# An antibody Fv against a fungal SHSP domain

The target is an SHSP domain-containing protein from Agaricomycetes: MCLRTSPSEYKFIAHLREGLSPEMVTVYAKRRCRLAIVVDAWHLEQDSHHEWEIAFTPQDVDMASIRAHLESDGQLNVTVQRRREADPENISPPMFL

The starting Fv, with heavy (H:) and light (L:) chains each numbered sequentially, is: VH: QVQLQESGPGLVKPSETLSLTCTVSGFSVSSAGWHWVRQAPGKGLEWLGVIFKDGRTNYNTPFTSRLTISVDTSKNQFSLKLSSVTAADTAVYYCARLHAYFLPHWGQGTLVTVSS VL: EIVLTQSPDFQSVTPKEKVTITCRASQSIYYSLHWYQQKPDQSPKLLIKHVSQLHSGIPSRFSGSGSGTDFTLTINSLEAEDAATYYCQQYENKRLTFGQGTKLEIK

Structure prediction before any mutation:
Amino acid sequence: MCLRTSPSEYKFIAHLREGLSPEMVTVYAKRRCRLAIVVDAWHLEQDSHHEWEIAFTPQDVDMASIRAHLESDGQLNVTVQRRREADPENISPPMFL
Amino acid sequence: QVQLQESGPGLVKPSETLSLTCTVSGFSVSSAGWHWVRQAPGKGLEWLGVIFKDGRTNYNTPFTSRLTISVDTSKNQFSLKLSSVTAADTAVYYCARLHAYFLPHWGQGTLVTVSS
Amino acid sequence: EIVLTQSPDFQSVTPKEKVTITCRASQSIYYSLHWYQQKPDQSPKLLIKHVSQLHSGIPSRFSGSGSGTDFTLTINSLEAEDAATYYCQQYENKRLTFGQGTKLEIK
Repeated sequence: MCLRTSPSEYKFIAHLREGLSPEMVTVYAKRRCRLAIVVDAWHLEQDSHHEWEIAFTPQDVDMASIRAHLESDGQLNVTVQRRREADPENISPPMFL
Repeated sequence: QVQLQESGPGLVKPSETLSLTCTVSGFSVSSAGWHWVRQAPGKGLEWLGVIFKDGRTNYNTPFTSRLTISVDTSKNQFSLKLSSVTAADTAVYYCARLHAYFLPHWGQGTLVTVSS
Repeated sequence: EIVLTQSPDFQSVTPKEKVTITCRASQSIYYSLHWYQQKPDQSPKLLIKHVSQLHSGIPSRFSGSGSGTDFTLTINSLEAEDAATYYCQQYENKRLTFGQGTKLEIK
């Protein structure tokens, strides 16, 4: 999974297998400014489960802004909007847990 | 499609061990975590426990001394054993799949009656 | 540990009405609240995950809202087939609990 950073958003990109349906992917907010991404490709015997958890600096992001889009070719795009008011000196890059 | 089917004895005597199996179809039992949930007649849902992909288990507090959940990868099954049963253990027993802390797939349920 | 209390326990409703069911957690569960529908003699069926995310194949008349301790399931034009018992569920601190259920019947 790759991260693209801009002043206004974080974008996470994963290249998954083709044939996934949206119900196999769950993206949600957790406590302490964490983003969870769970993929269960239950039509596959192997490489069928992936989990990512990303921690953000408090106040860097709007956790209600999380959006996920699964492309037909298996590319998963997850976006999170950044807050403009955050103090830049107190911002760390997102951390994969 | 993922399908779950509970099986086992419908009648168990008090003080004995209730033993149920959930057969998983369309998905590898080793690729996910699995729950057992029960429902006494006319009552609500009660979670019993979970087994994770790595084999760790987490049991609901009232059942920690009586409950065992295990996986048999060769038969693509997971199972429940509940020891020292009483009439209070009479219920419909469901197996269910773990996904992101909710249960998207359930078996059809099997009634187990604890009676002499 | 975390008790989920639903309200009401029972409600008799008219088709086409808007119906609301509440679930209150004894401590904050953030957005980790899920809803199930159970019809007589059937397994529970997932309706809504993580408060407001409608599960695949569930009609858009169902919606969910809330955060922290107070959550609501809404049916925004009740259909006859929505007569069922509804459960909320959480899984914090490695303990999964269900609410006691809310039974909806059609008048």

All structures and effects on binding here are a prediction model's presumably reasonable guesses, and none has been measured.

## The heavy-chain loops and the light-chain rim

What does H:p.His99Phe + L:p.His55Gln do to the starting design?

Predicted affinity is lower, so the start remains the reference, the best design so far. In CDR-H3, H:His99 hydrogen-bonds to target Thr26 and Asp40 and rests against Val38, while L:His55 only grazes target Glu23. The variant cannot be placed reliably on the target, so its contacts cannot show which mutation is responsible.

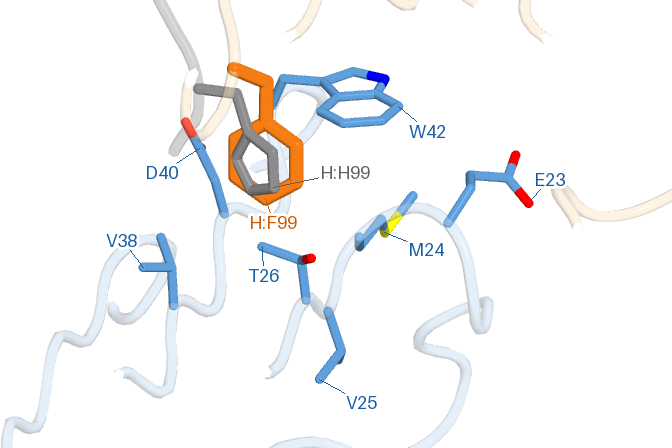
H:p.His99Phe near target Thr26, Val38 and Asp40, with the old side chain gray, the new one orange and target residues blue. Throughout, dashed lines are the polar contacts of just the one model drawn; a bond that most other predictions lack is treated as absent in the text.

How does H:p.Ser31Ile + L:p.Ser28Arg fare?

Computed binding goes down. In the reference, H:Ser31 hydrogen-bonds to target Ser48, and the backbone of L:Ser28 to target Arg31. Isoleucine has no hydroxyl to offer, and an arginine beside target Arg31 may be repelled, but without a dependable model of the new complex both ideas are conjecture.

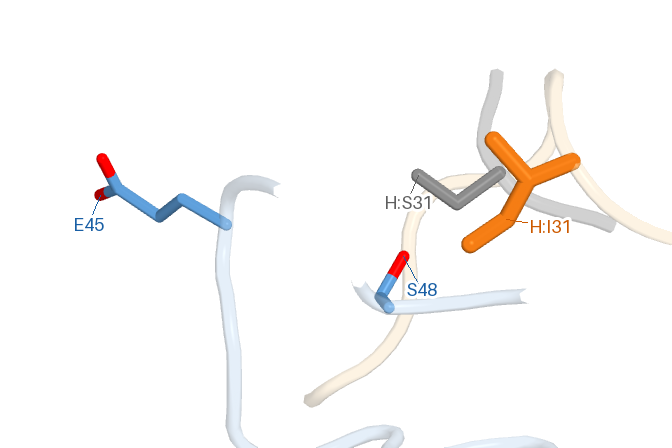
H:p.Ser31Ile beside target Glu45 and Ser48.

What follows from L:p.Ile29Val + L:p.Ser52Asn, in CDR-L1 and CDR-L2?

The modelled interaction gets stronger, and this variant becomes the reference. L:Val29 only brushes target Arg31, as the isoleucine does, and neither L:Ser52 nor L:Asn52 holds a steady contact. The contacts do not explain the gain.

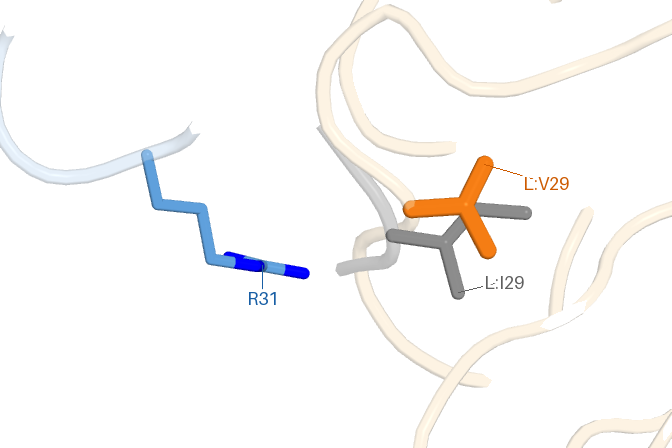
L:p.Ile29Val with target Arg31.

What happens with H:p.Gly33Asp + H:p.His99Phe?

Predicted affinity is much higher, and both mutations are carried forward. H:Phe99 gives up the histidine's hydrogen bonds but still lies against target Thr26, Val38 and Asp40, and adds Met24. Elsewhere, L:Tyr31 settles onto target Ala29, Met63 and Ala64, while H:Arg97 loses its packing with target Asp40, and H:Ala100 with Val38.

A nonpolar ring plausibly suits this partly hydrophobic strand surface. Yet the same mutation fares poorly alongside L:p.His55Gln, so context matters, and H:Asp33 may contribute even though, like the glycine, it makes no lasting target contact.

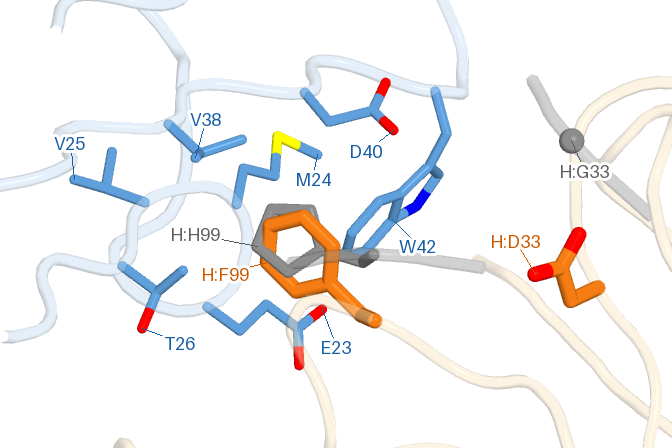
H:p.Gly33Asp + H:p.His99Phe with target Met24, Thr26, Val38 and Asp40.

What is the effect of H:p.Ser31Arg alone, in CDR-H1?

Computed binding goes up, giving a new reference. By this stage H:Ser31 has no steady partner, whereas the arginine hydrogen-bonds to target Ser48 and the backbone of Leu44. Its length and multiple donor groups probably let it reach across to this loop. Meanwhile, L:Gln53 moves its hydrogen bond from the backbone of target Val27 to that of Ile66.

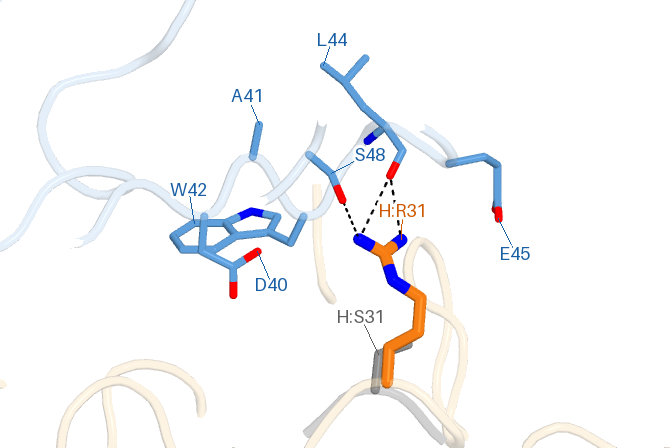
H:p.Ser31Arg near target Trp42, Leu44 and Ser48.

## The light-chain loops and the target's strands

How does the design respond to H:p.Gly26Ile + L:p.Gln53Met?

The modelled interaction gets much weaker. H:Ile26 skims target Trp42 and His43, adding little to the glycine's faint contact with Trp42. L:Met53 leans on target Val27 but cannot make the glutamine's hydrogen bond to the Ile66 backbone. Losing that bond may be costly, as may losing the glycine's flexibility in CDR-H1.

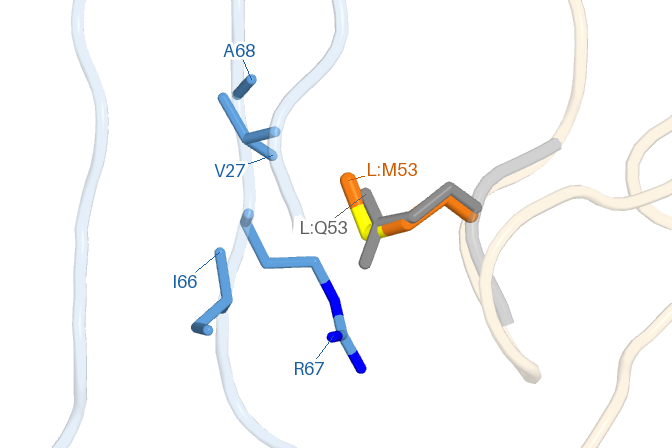
L:p.Gln53Met with target Val27, Ile66 and Arg67.

Where does L:p.Tyr30Asp + L:p.Ser56Glu leave the design?

Predicted affinity is lower. L:Tyr30 lies along target Ala29, Lys30 and Arg31 and hydrogen-bonds to the Lys30 backbone, while aspartate reaches only Arg31. The CDR-L2 mutation trades contact with target Glu23 for Pro22, and L:Ser28, L:Tyr31 and L:His55 also lose contacts. Negative charge beside the target's basic residues does not appear to replace the ring's coverage.

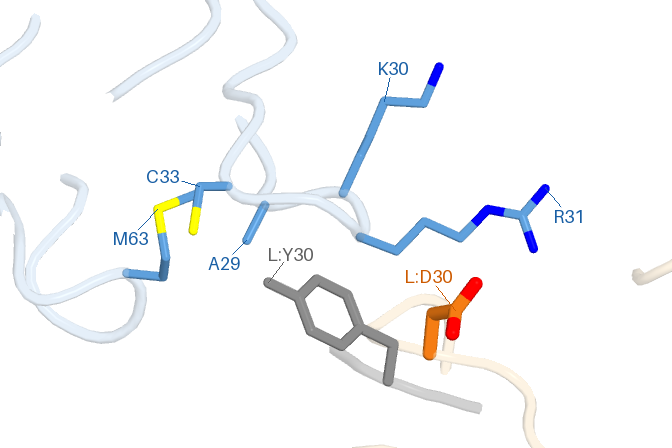
L:p.Tyr30Asp beside target Ala29, Lys30 and Arg31.

What comes of H:p.Phe99His + L:p.Leu96Met, in the two CDR3 loops?

Computed binding drops sharply. In the reference, H:Phe99 spans target Met24, Thr26, Val38, Asp40 and Trp42. Histidine hydrogen-bonds to Thr26 but packs only against Val38, although neighbouring H:Ala100 picks up target Thr26 and Tyr28. Neither L:Leu96 nor L:Met96 engages the target steadily, so the lost phenylalanine packing is the likelier cause.

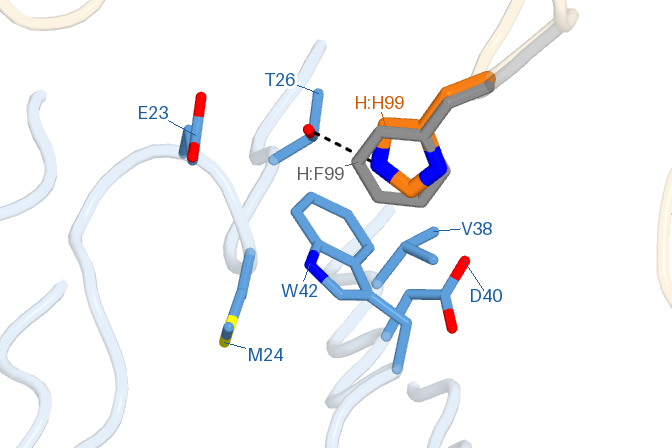
H:p.Phe99His among target Met24, Thr26, Val38, Asp40 and Trp42.

How does H:p.Arg31Gln + L:p.His50Tyr compare with the reference?

Its predicted affinity is far lower. The shorter, neutral H:Gln31 loses the arginine's hydrogen bonds to target Leu44 and Ser48 and finds no replacement, which fits a need for reach here. L:Tyr50 sits against target Tyr28 just as the histidine does, though its extra bulk could carry a cost of its own.

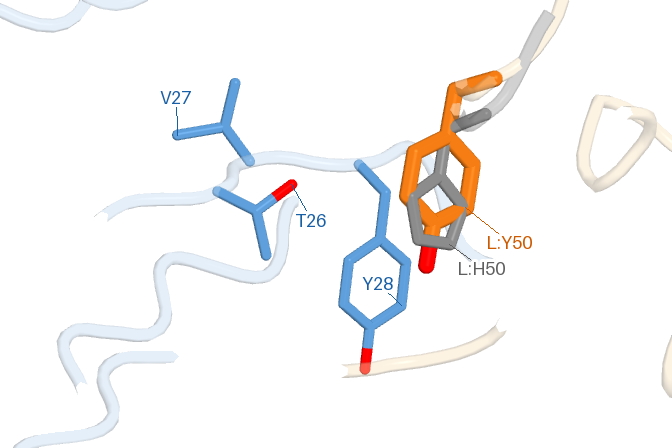
L:p.His50Tyr with target Thr26, Val27 and Tyr28.

## The aromatic residues of CDR-L1 and CDR-H3

What does L:p.Tyr30Val do by itself?

The modelled interaction becomes much weaker. Valine keeps contact with target Arg31 but loses Ala29, Lys30 and the backbone hydrogen bond, and L:Tyr31 slips off target Ala64. Here the loss belongs to one mutation, and it suggests that a small hydrophobic side chain cannot cover this end of the strand.

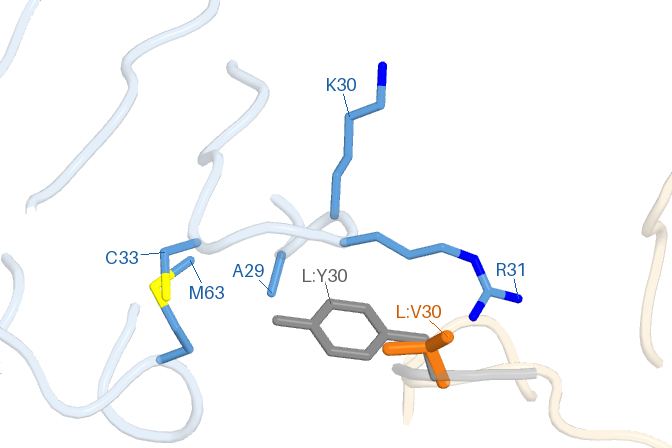
L:p.Tyr30Val near target Ala29, Lys30 and Arg31.

And what about L:p.Tyr30Phe + L:p.Tyr31Leu?

Computed binding is about the same, and the reference stays. L:Phe30 lacks the hydrogen bond but still covers target Ala29, Lys30 and Arg31, while L:Leu31 holds target Met63 and Ala64 and lets go of Ala29. The ring of L:Tyr30 seems to matter more than its hydroxyl, although other shifts, including a new salt bridge from H:Arg31 to target Asp40, could mask a cost.

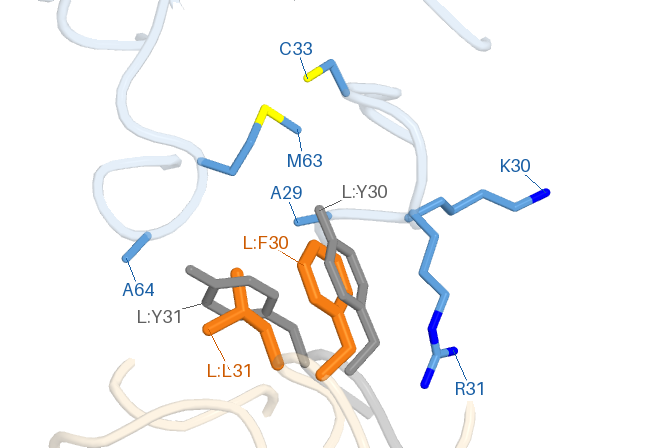
L:p.Tyr30Phe + L:p.Tyr31Leu with target Ala29, Lys30, Arg31, Met63 and Ala64.

How does H:p.Phe99Leu + L:p.Val29Ile turn out?

The modelled interaction is far weaker. H:Leu99 keeps target Asp40 but loses Met24, Thr26, Val38 and Trp42, suggesting that hydrophobicity without a broad ring is not enough. L:Ile29 grazes target Arg31 as the valine does, but it undoes part of an earlier favourable pair and may share the blame.

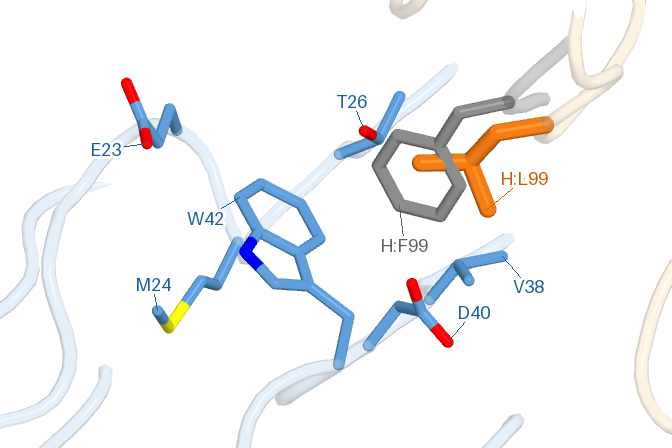
H:p.Phe99Leu with target Met24, Thr26, Val38, Asp40 and Trp42.

What is the result of L:p.Tyr30Glu + L:p.Gln53Ile?

Predicted affinity falls steeply. The mutations remove both the ring lying along target Ala29 to Arg31 and the amide that bonds to the backbone of target Ile66. Either loss could matter, but no trustworthy binding arrangement emerges, so the new contacts are unknown.

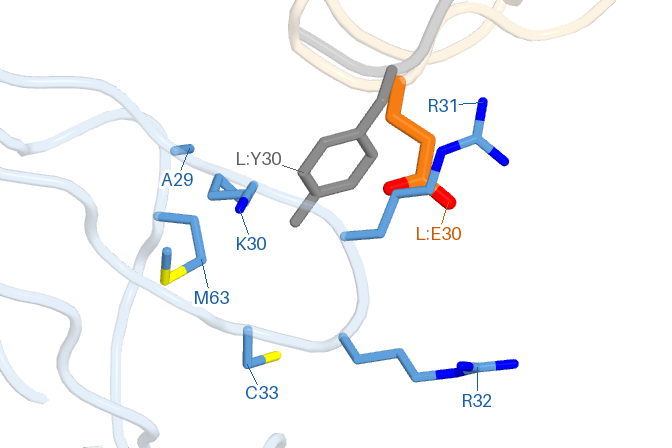
L:p.Tyr30Glu near target Ala29, Lys30, Arg31 and Arg32.

What changes with H:p.Tyr101Glu + L:p.Tyr30Phe?

Computed binding goes down. L:Phe30 again keeps the tyrosine's packing without its hydrogen bond, and H:Glu101 still touches target Tyr28, while L:Tyr31 loses target Met63. Since L:Phe30 is tolerated alongside L:Leu31, suspicion falls on the glutamate, probably a poorer partner for Tyr28 than another aromatic ring.

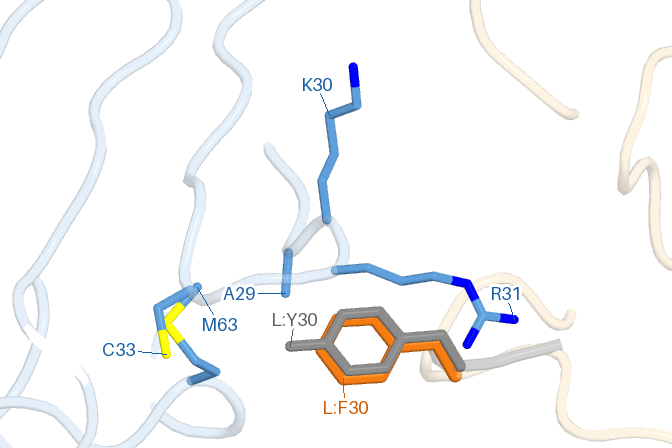
L:p.Tyr30Phe beside target Ala29, Lys30 and Arg31.

Where does H:p.Phe102Met + L:p.Tyr30Phe stand?

Predicted affinity is essentially unchanged, and neither mutation is kept. H:Met102 rests on target Thr26 as the phenylalanine does, hinting that a flexible nonpolar side chain can serve here. L:Phe30 once more covers target Ala29 to Arg31 without the backbone bond. New hydrogen bonds, including L:Lys49 to the target's Val25 backbone and L:Asn52 to target Arg67, may offset small losses.

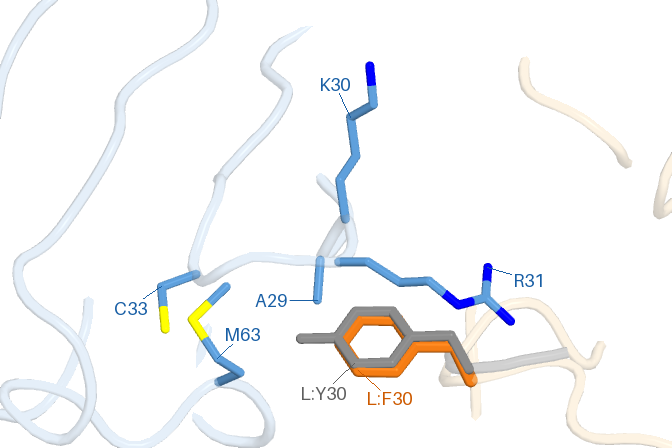
L:p.Tyr30Phe with target Ala29, Lys30, Arg31 and Met63.

## The heavy-chain CDRs and their light-chain neighbours

What does H:p.Phe99His + H:p.His105Leu bring?

The modelled interaction gets much weaker, and the Fv shifts on the target. H:His99 hydrogen-bonds to target Thr26 and touches Val38, Asp40 and Trp42, but misses Met24. H:Leu105 stays against target Trp42. H:Arg31 trades its bond to target Ser48 for a salt bridge with Asp47, and L:Tyr30 loses its hydrogen bond. This fits a preference for H:Phe99, though the leucine may add to the loss.

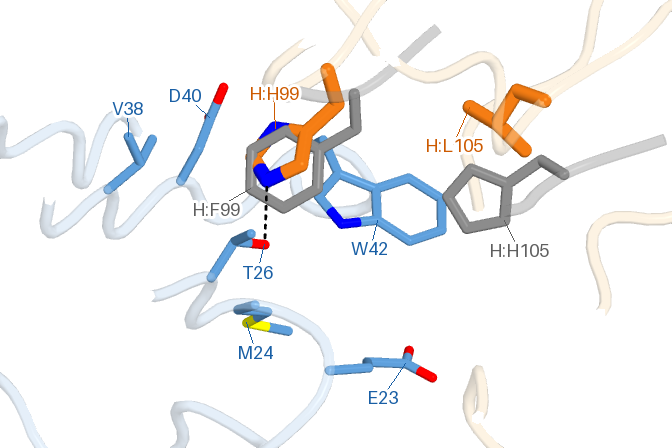
H:p.Phe99His + H:p.His105Leu with target Glu23, Met24, Thr26, Asp40 and Trp42.

How does H:p.Trp34Pro + H:p.Arg56Asn, in CDR-H1 and CDR-H2, affect the design?

Computed binding goes up, and the variant becomes the reference. Neither position holds a steady target contact before or after. Elsewhere, H:His105 gains a hydrogen bond to target Glu23 and L:Asn52 one to Arg67, while L:Gln53 returns from the Ile66 backbone to that of Val27 and L:Ser56 leaves Glu23. An indirect effect on loop shape is plausible, but neither mutation can be credited alone.

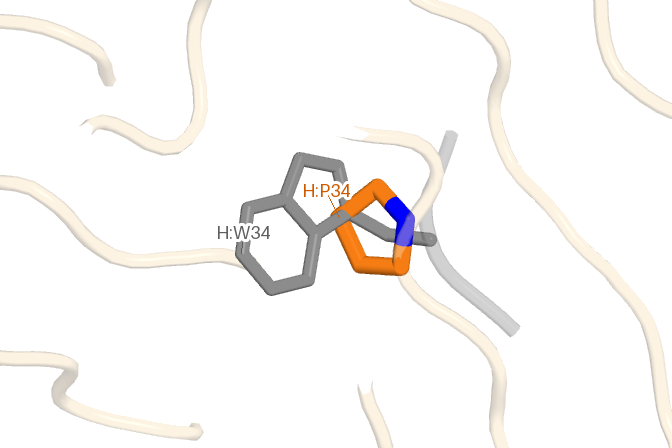
H:p.Trp34Pro, with no target residue near enough to be drawn.

What is the outcome of L:p.Tyr30Ile + L:p.Gln53Leu?

Predicted affinity is much lower. L:Ile30 merely brushes target Arg31, and L:Leu53 skims target Thr26, Val27 and Tyr28, so the hydrogen bonds to the Lys30 and Val27 backbones are gone. H:Phe102 also loses target Thr26, and H:His105 its bond to Glu23. Branched aliphatic side chains seem to reproduce neither the ring's coverage nor the amide's bonding.

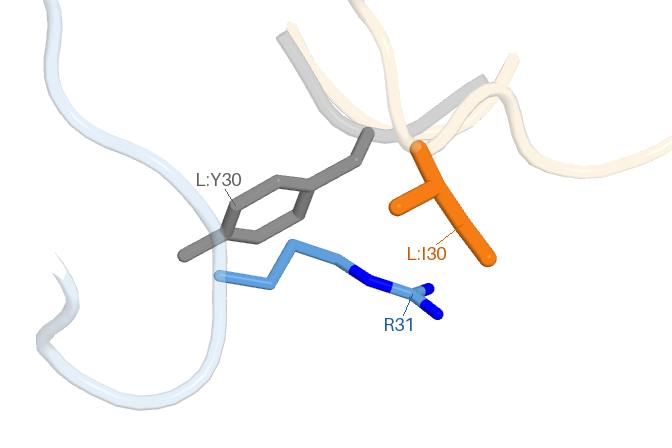
L:p.Tyr30Ile near target Arg31, with the old binder laid onto the new pose.

## The whole interface

The best design overall, with far higher predicted affinity than the start and a confidently modelled interface, is: VH: QVQLQESGPGLVKPSETLSLTCTVSGFSVSRADPHWVRQAPGKGLEWLGVIFKDGNTNYNTPFTSRLTISVDTSKNQFSLKLSSVTAADTAVYYCARLFAYFLPHWGQGTLVTVSS VL: EIVLTQSPDFQSVTPKEKVTITCRASQSVYYSLHWYQQKPDQSPKLLIKHVNQLHSGIPSRFSGSGSGTDFTLTINSLEAEDAATYYCQQYENKRLTFGQGTKLEIK

It carries H:p.Ser31Arg + H:p.Gly33Asp + H:p.Trp34Pro + H:p.Arg56Asn + H:p.His99Phe + L:p.Ile29Val + L:p.Ser52Asn.

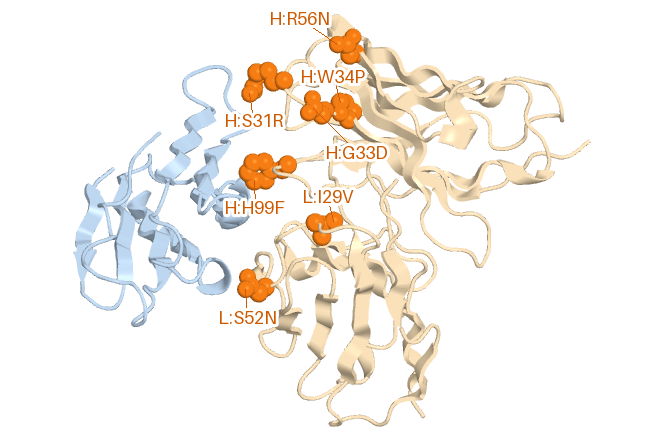
The final complex, with the target pale blue, the binder pale orange and side chains that differ from the start as orange spheres.

What does this target want from a binder?

The predictions favor aromatic rings on its strands: H:Phe99 across target Met24, Thr26, Val38, Asp40 and Trp42, tyrosine or phenylalanine at L:30 along target Ala29 to Arg31, and probably H:Tyr101 against target Tyr28. Around these they favor long polar side chains that reach the target's backbone, with H:Arg31 at the loop from Trp42 to Ser48 and L:Gln53 at Val27. Salt bridges from H:Arg97 to target Asp40 and L:Glu92 to target Arg31 are also present, though no variant tests them.

Leucine at L:31 and methionine at H:102 appear tolerated. The predictions disfavor aliphatic or acidic residues at L:30, histidine or leucine at H:99, isoleucine or glutamine at H:31, and nonpolar residues at L:53, although most of this evidence comes from paired mutations.